The target is a nonstructural protein, or possibly one domain of it, and the binder is a nanobody (VHH) of 119 residues. The site combines a strand near the target's C terminus, the short helix after it and a neighboring helix. All structures and outcomes here are computed, and none has been checked by experiment.

Target sequence: MKYNLYAIRDFKTTFMSPIIEQSNASAIRNFNHAYLNKDSVMHTHPEDFALYLIGTYNAETGEIIPCTVELIVSASDFTKGE

Starting nanobody: QVQLVESGGGLVQAGGSLRLSCAASGSISRINIRGWYRQAPGKQRELVATITRKGTIKYADSVKGRFTISRDNAKNTVYLQMNSLKPEDTAVYYCRHRNLIGYEYESYWGQGTQVTVSS

Folding the sequences together gives this model.
Amino acid sequence: MKYNLYAIRDFKTTFMSPIIEQSNASAIRNFNHAYLNKDSVMHTHPEDFALYLIGTYNAETGEIIPCTVELIVSASDFTKGE
Amino acid sequence: QVQLVESGGGLVQAGGSLRLSCAASGSISRINIRGWYRQAPGKQRELVATITRKGTIKYADSVKGRFTISRDNAKNTVYLQMNSLKPEDTAVYYCRHRNLIGYEYESYWGQGTQVTVSS
């Protein structure tokens, strides 16, 4: 089974610890859920956080294959209005 | 469905500038990512730049500092300003539009526009 590897980028610091999800949809949903936490820095400063695809993981072989880092969605994209 | 119309390519001498435009029409989602990819003969298509509706930008390292992506949300148009052009920038440039619907992206590509940089 193959998984996607993601990382949230904090533009004020670095990429955060990588995470594993089966699909972009799962990763985006979980990122949106994290943004909706009103007590988090991600909610108060959504312009500083974005979700990136960074590779794949093959659970049958243990291989990690990096990809060109791809922007998936910014936390600011979840805000209403402009 | 999203339709993409690219323009602005052509022949230019090294050191010159070009500006590409890509206008999108049809069903444009609230969350979307637009950008430019390029493909030189015998090479794989590669990312050049992307921009979200809210203005978050990603550049390929090879164009950073020389190319500027921008958008006009009211016109559903994305622009690529290409300065200090080099022969290695010669490629077909493709506009890409990605609609996020629910948590799934739908991807659309333009027809491509040739950029040729002569030495």
């Amino acid at each position: 089974m193959k998984y996607n590897l993601y990382a949230i980028r904090d533009f004020k610091t670095t990429f955060m610890s990588p995470i594993i999800e089966q699909s972009n949809a799962s990763a985006i949903r979980n990122f949106n859920h994290a943004y909706l936490n009103k007590d988090s820095v991600m909610h108060t400063h959504p312009e500083d956080f974005a979700l990136y695809l960074i590779g794949t993981y093959n659970a049958e072989t243990g291989e990690i294959i990096p990809c060109t880092v791809e922007l998936i969605v910014s936390a600011s994209d979840f805000t209403k209005g402009e | 469905q999203v339709q993409l119309v690219e323009s602005g390519g052509g022949l230019v001498q090294a050191g010159g500038s070009l500006r590409l435009s890509c206008a999108a029409s049809g069903s444009i989602s609230r969350i979307n990512i637009r950008g430019w990819y390029r493909q030189a003969p015998g090479k794989q298509r590669e990312l050049v730049a992307t921009i979200t509706r809210k203005g978050t930008i990603k550049y390929a390292d090879s164009v950073k500092g020389r190319f500027t992506i921008s958008r006009d949300n009211a016109k559903n148009t994305v622009y690529l300003q290409m300065n200090s052009l080099k022969p290695e920038d010669t490629a077909v440039y493709y506009c890409r539009h990605r609609n996020l619907i629910g948590y799934e992206y739908e991807s659309y590509w333009g027809q491509g526009t040739q950029v040729t940089v002569s030495s």

Numbering is sequential along each chain, with no antibody scheme applied. At the start, the binder's CDR1 reaches target D77 to T79, CDR2 lies by F11, L71, S74 and the tail, and CDR3 spans A25, I28, R29, E70 and I72. Each round is compared with the working design, the best one so far.

Round 1 substitutes Y to W at position 105, which is computed to be unfavorable. The tyrosine rests against target I28 and I72 and hydrogen bonds to the I72 backbone. The tryptophan variant cannot be placed reliably, perhaps because the larger ring fits less well.

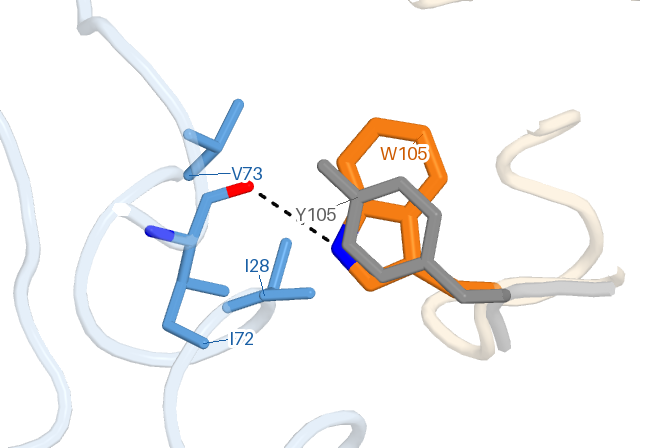
Y to W at position 105 near target I28, I72 and V73, with the old side chain gray, the new one orange and target residues blue. Dashes in these pictures mark polar contacts in a single prediction; only those that persist from model to model count as bonds in the text.

Round 2 combines Y to H at position 103 with Y to R at position 105, giving a poorer predicted binder. Y103 covers target A25, I28 and R29, so both substitutions put more polar groups by I28. The binding mode becomes uncertain, and neither can be blamed alone.

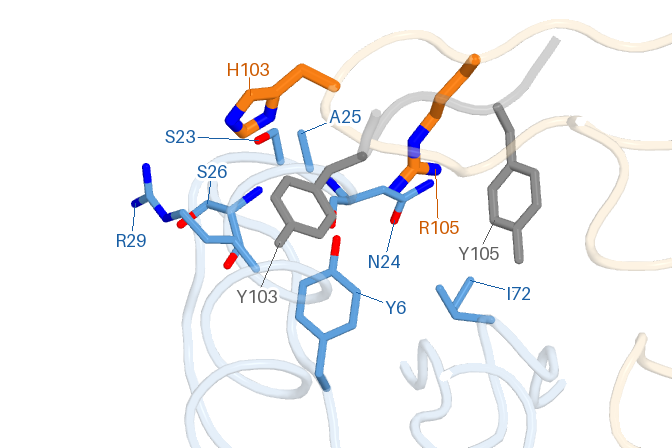
Y to H at position 103 and Y to R at position 105, overlaid on the earlier pose near target A25, R29 and I72.

In round 3, Y to D at position 103 and Y to W at position 105 are predicted to be harmful. Aspartate could in principle pair with target R29, but offers little to cover A25 and I28. No dependable complex emerges, as with W105 alone.

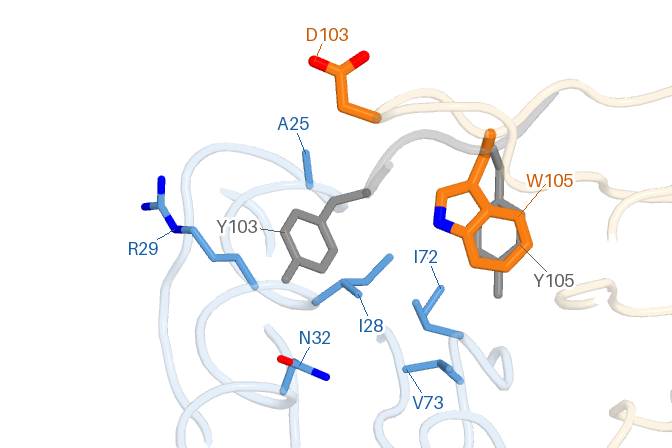
Y to D at position 103 and Y to W at position 105, overlaid on the earlier pose near target I28, R29 and I72.

Round 4 makes T to Y at position 52 and Y to L at position 103, and the pair is computed to be unfavorable. Binder T52 only grazes target L71 and D77, while Y103 lies along the helix. The variant's placement is unresolved, so contacts cannot show the cause.

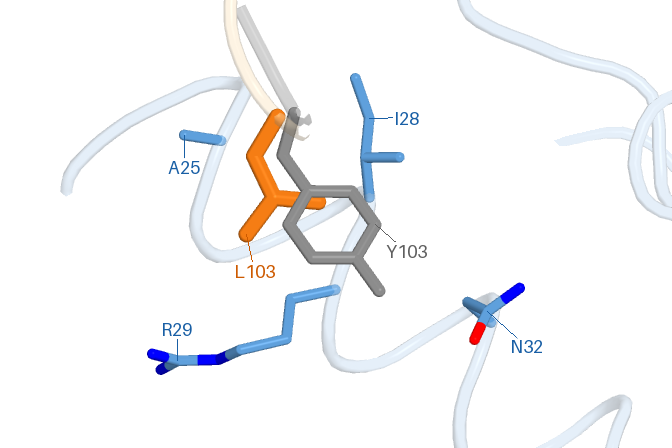
Y to L at position 103, overlaid on the earlier pose near target A25, I28, R29 and N32.

Round 5 brings T to L at position 56 and K to Q at position 58, a much better predicted binder. L56 gives up threonine's hydrogen bond to target S74 but keeps F11 and L71, which suit a nonpolar partner. Where K58 merely brushed target V69, Q58 hydrogen bonds to the backbone of V69 and L71. Either may drive the gain, and both enter the working design.

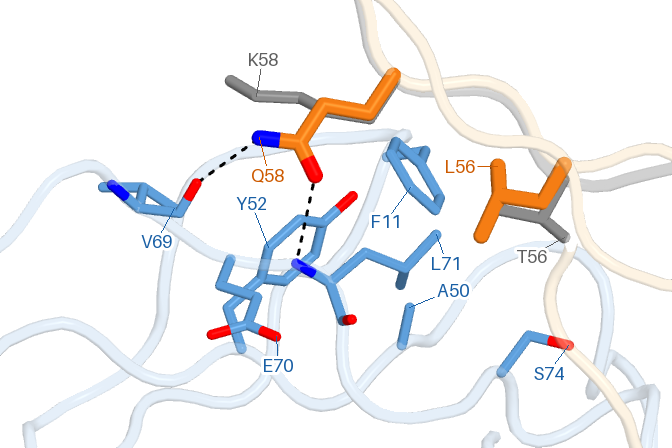
T to L at position 56 and K to Q at position 58, with target F11, V69, L71 and S74.

Round 6 tries Y to W at position 105 on this new background, and it is predicted to be harmful. Tryptophan keeps target I28 and the hydrogen bond to the I72 backbone but no longer nestles against I72, suggesting that tyrosine's shape fits better.

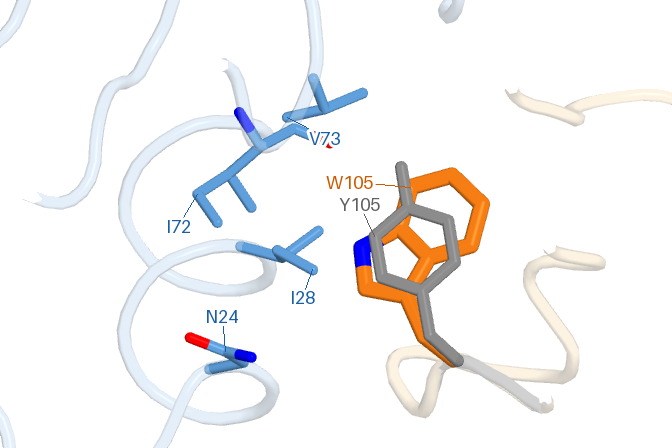
Y to W at position 105, with target N24, I28, I72 and V73.

In round 7, T to K at position 52 and L to S at position 100 are computed to be strongly unfavorable. Binder T52 now leans on target L71, and L100 on I28. Putting a charge and a small polar group at these nonpolar contacts may explain why no reliable complex results.

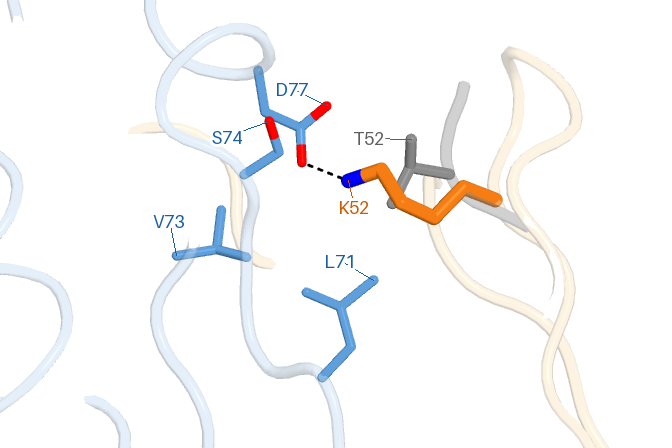
T to K at position 52, with target L71, S74 and D77.

Round 8 pairs I to F at position 31 with T to I at position 52, yielding a far poorer predicted binder. I31 sits against target D77 and F78, and T52 against L71. Both replacements are larger and may crowd the site, though the pose is too uncertain to tell.

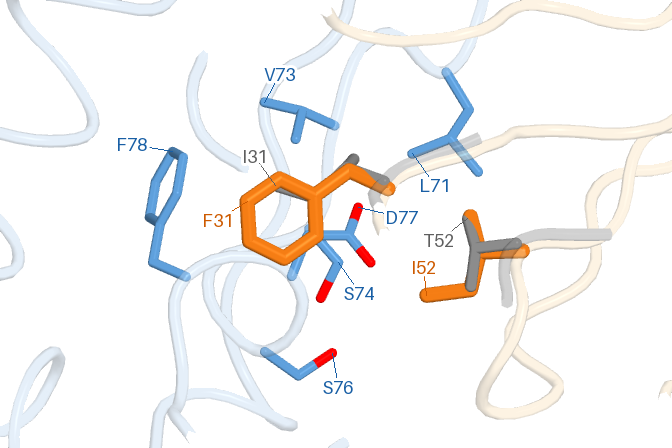
I to F at position 31 and T to I at position 52, with target L71, D77 and F78.

Round 9, T to I at position 50, is predicted to be helpful. Threonine makes no lasting contact, whereas isoleucine reaches target L71, probably extending the hydrophobic patch around it. The working design takes I50.

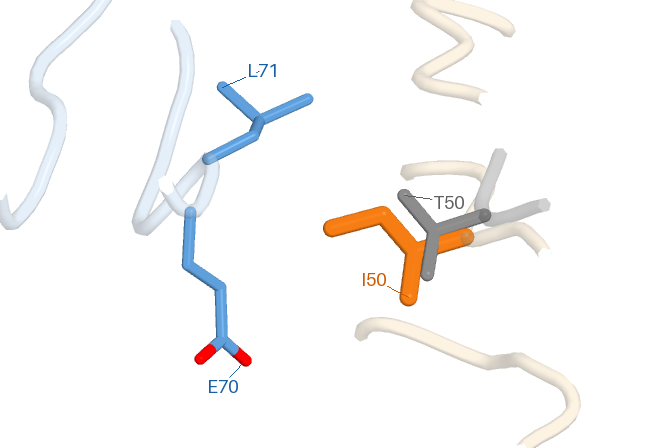
T to I at position 50, with target E70 and L71.

Round 10 makes I to T at position 50 and L to V at position 56, which is computed to be unfavorable. Both shorter side chains lose target L71, although V56 still touches F11 and S74. The backbone of binder K54 also loses its hydrogen bond to target D77.

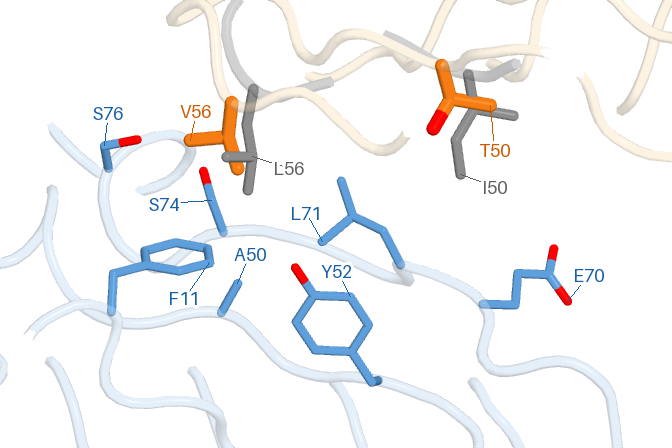
I to T at position 50 and L to V at position 56, with target F11, L71 and S74.

In round 11, I to L at position 50 and Q to H at position 58 give a poorer predicted binder. Leucine retains target L71, but histidine only skims target Y52 and V69. The loss of glutamine's hydrogen bonds to the strand is the likelier cause, though it is not isolated.

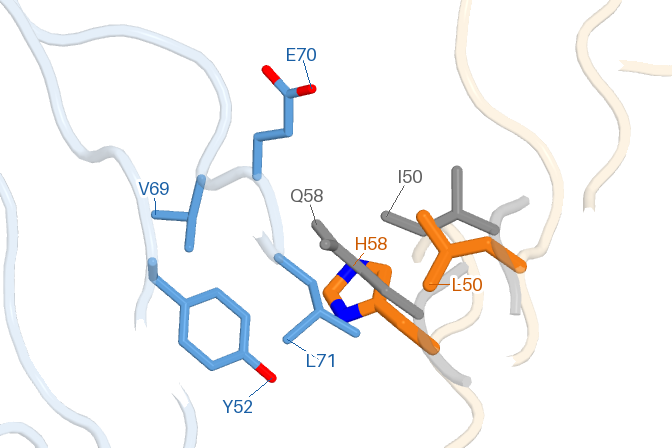
I to L at position 50 and Q to H at position 58, with target Y52, V69 and L71.

Round 12 combines R to Q at position 98 with Y to R at position 105, and is predicted to be very harmful. Neutral glutamine cannot replace arginine's salt bridge to target E70, and the ring against I28 and I72 goes too. The model finds no trustworthy arrangement.

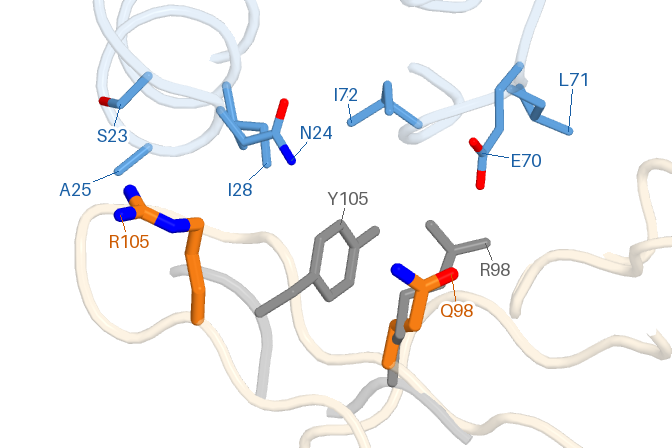
R to Q at position 98 and Y to R at position 105, overlaid on the earlier pose near target I28, E70 and I72.

Round 13, I to S at position 50 with E to L at position 104, is computed to be unfavorable. Leucine touches target A25 as glutamate did, but serine falls short of L71. Binder R30, I31 and T52 also lose target T79, F78 and L71, respectively.

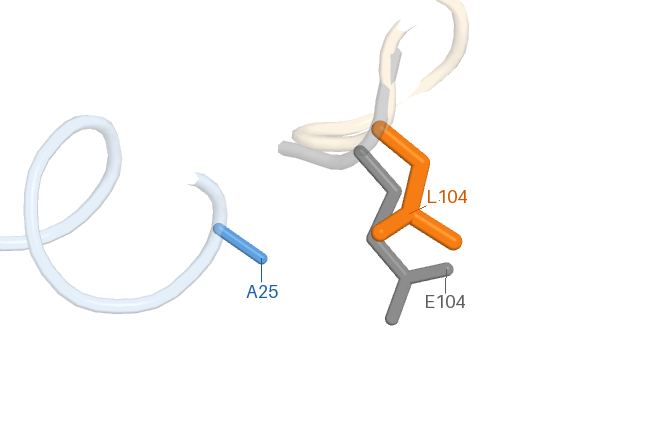
E to L at position 104, with target A25.

Round 14 tests Y to R at position 105 alone, and the variant is a much poorer predicted binder. Arginine holds none of tyrosine's contacts with target I28 and I72, and CDR1 lets go of D77 to T79. Despite new contacts elsewhere, this suggests that the ring helps seat the whole nanobody.

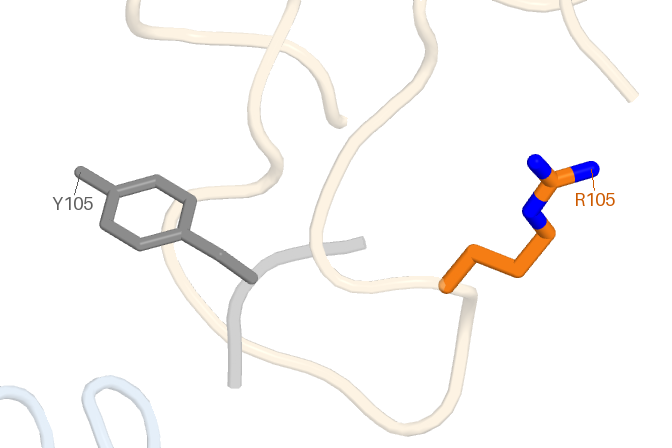
Y to R at position 105, with the old binder overlaid on the new pose and no target residue near enough to draw.

In round 15, I to V at position 50 is predicted to be harmless, with no real gain. Valine loses target L71, and binder T52 and K54 shed some contacts too, so the contacts do not explain the tie. The working design keeps I50.

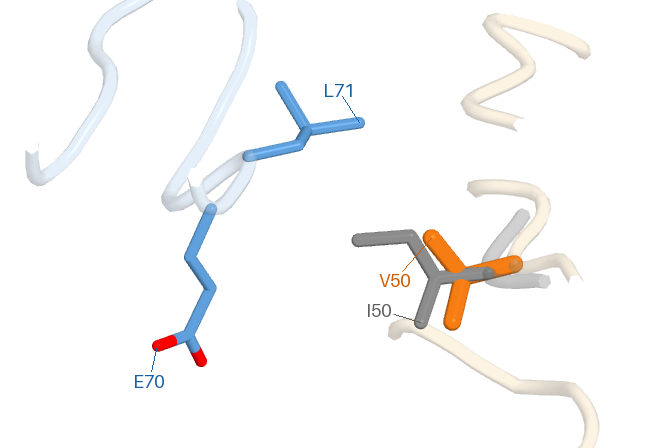
I to V at position 50, with target E70 and L71.

Round 16 makes R to V at position 53 and E to D at position 104, which is computed to be favorable. Binder position 53 trades a salt bridge with target E82 for contact with D77, while D104 draws back from A25. Binder I33 gains target L71, I50 gains E70, and T52 hydrogen bonds to D77, so the nanobody may sit more snugly. Both substitutions carry forward, their separate effects unknown.

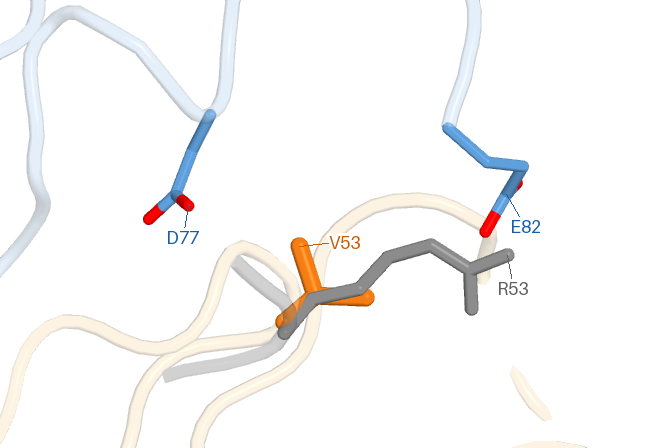
R to V at position 53, with target D77 and E82.

Round 17 substitutes Y to L at position 103 and is predicted to be harmful. Tyrosine now spans target A25, I28, R29 and N32, hydrogen bonding to N32. Leucine keeps only I28 and R29, so the ring's reach and hydroxyl probably both matter.

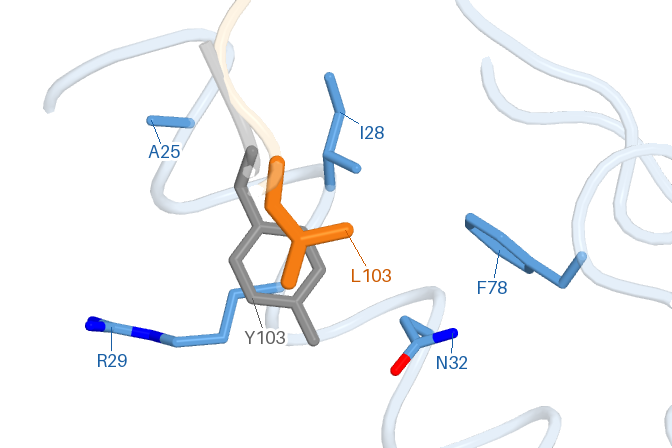
Y to L at position 103, with target A25, I28, R29 and N32.

Round 18 applies I to T at position 50 and L to V at position 56 to the current working design, and is computed to be strongly unfavorable. T50 loses target E70 and scarcely reaches L71, while V56 and binder I33 lose L71. Binder Y37 also drops its hydrogen bond to E70. Uncovering L71 is a plausible cause.

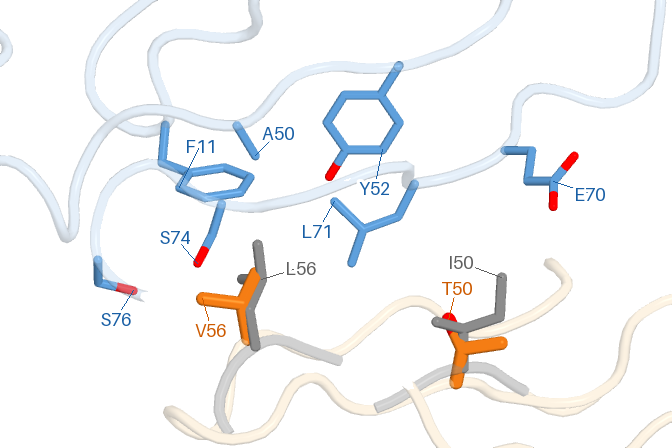
I to T at position 50 and L to V at position 56, with target F11, E70, L71 and S74.

The best design is that of round 16, carrying I50, V53, L56, Q58 and D104. It is a far better predicted binder than the start, with a confidently modelled interface.

Final nanobody: QVQLVESGGGLVQAGGSLRLSCAASGSISRINIRGWYRQAPGKQRELVAIITVKGLIQYADSVKGRFTISRDNAKNTVYLQMNSLKPEDTAVYYCRHRNLIGYDYESYWGQGTQVTVSS

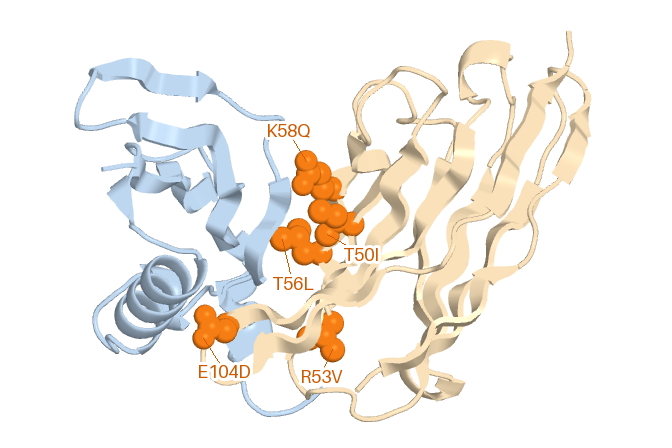
The final complex, with the target pale blue, the binder pale orange and side chains that differ from the start as orange spheres.

The predictions favor a binder that surrounds target L71 with aliphatic side chains: isoleucine at position 50 (valine is tolerated) and leucine at 56, which also meets F11. Glutamine at 58 suits the exposed backbone of V69 and L71. Tyrosines are preferred at 103, along the helix from A25 to N32, and at 105, between I28 and I72.

The best model also meets target E70 with binder R96, R98 and Y37, I28 with L100, and the stretch from S76 to G81 with R30, I31, T52, V53 and K54, though none of these is tested alone. A salt bridge to target E82 appears dispensable. The predictions argue against small polar residues at 50, leucine at 103, and tryptophan or arginine at 105. More tentatively, since these come only in pairs, they disfavor larger residues at 52, valine at 56 and histidine at 58.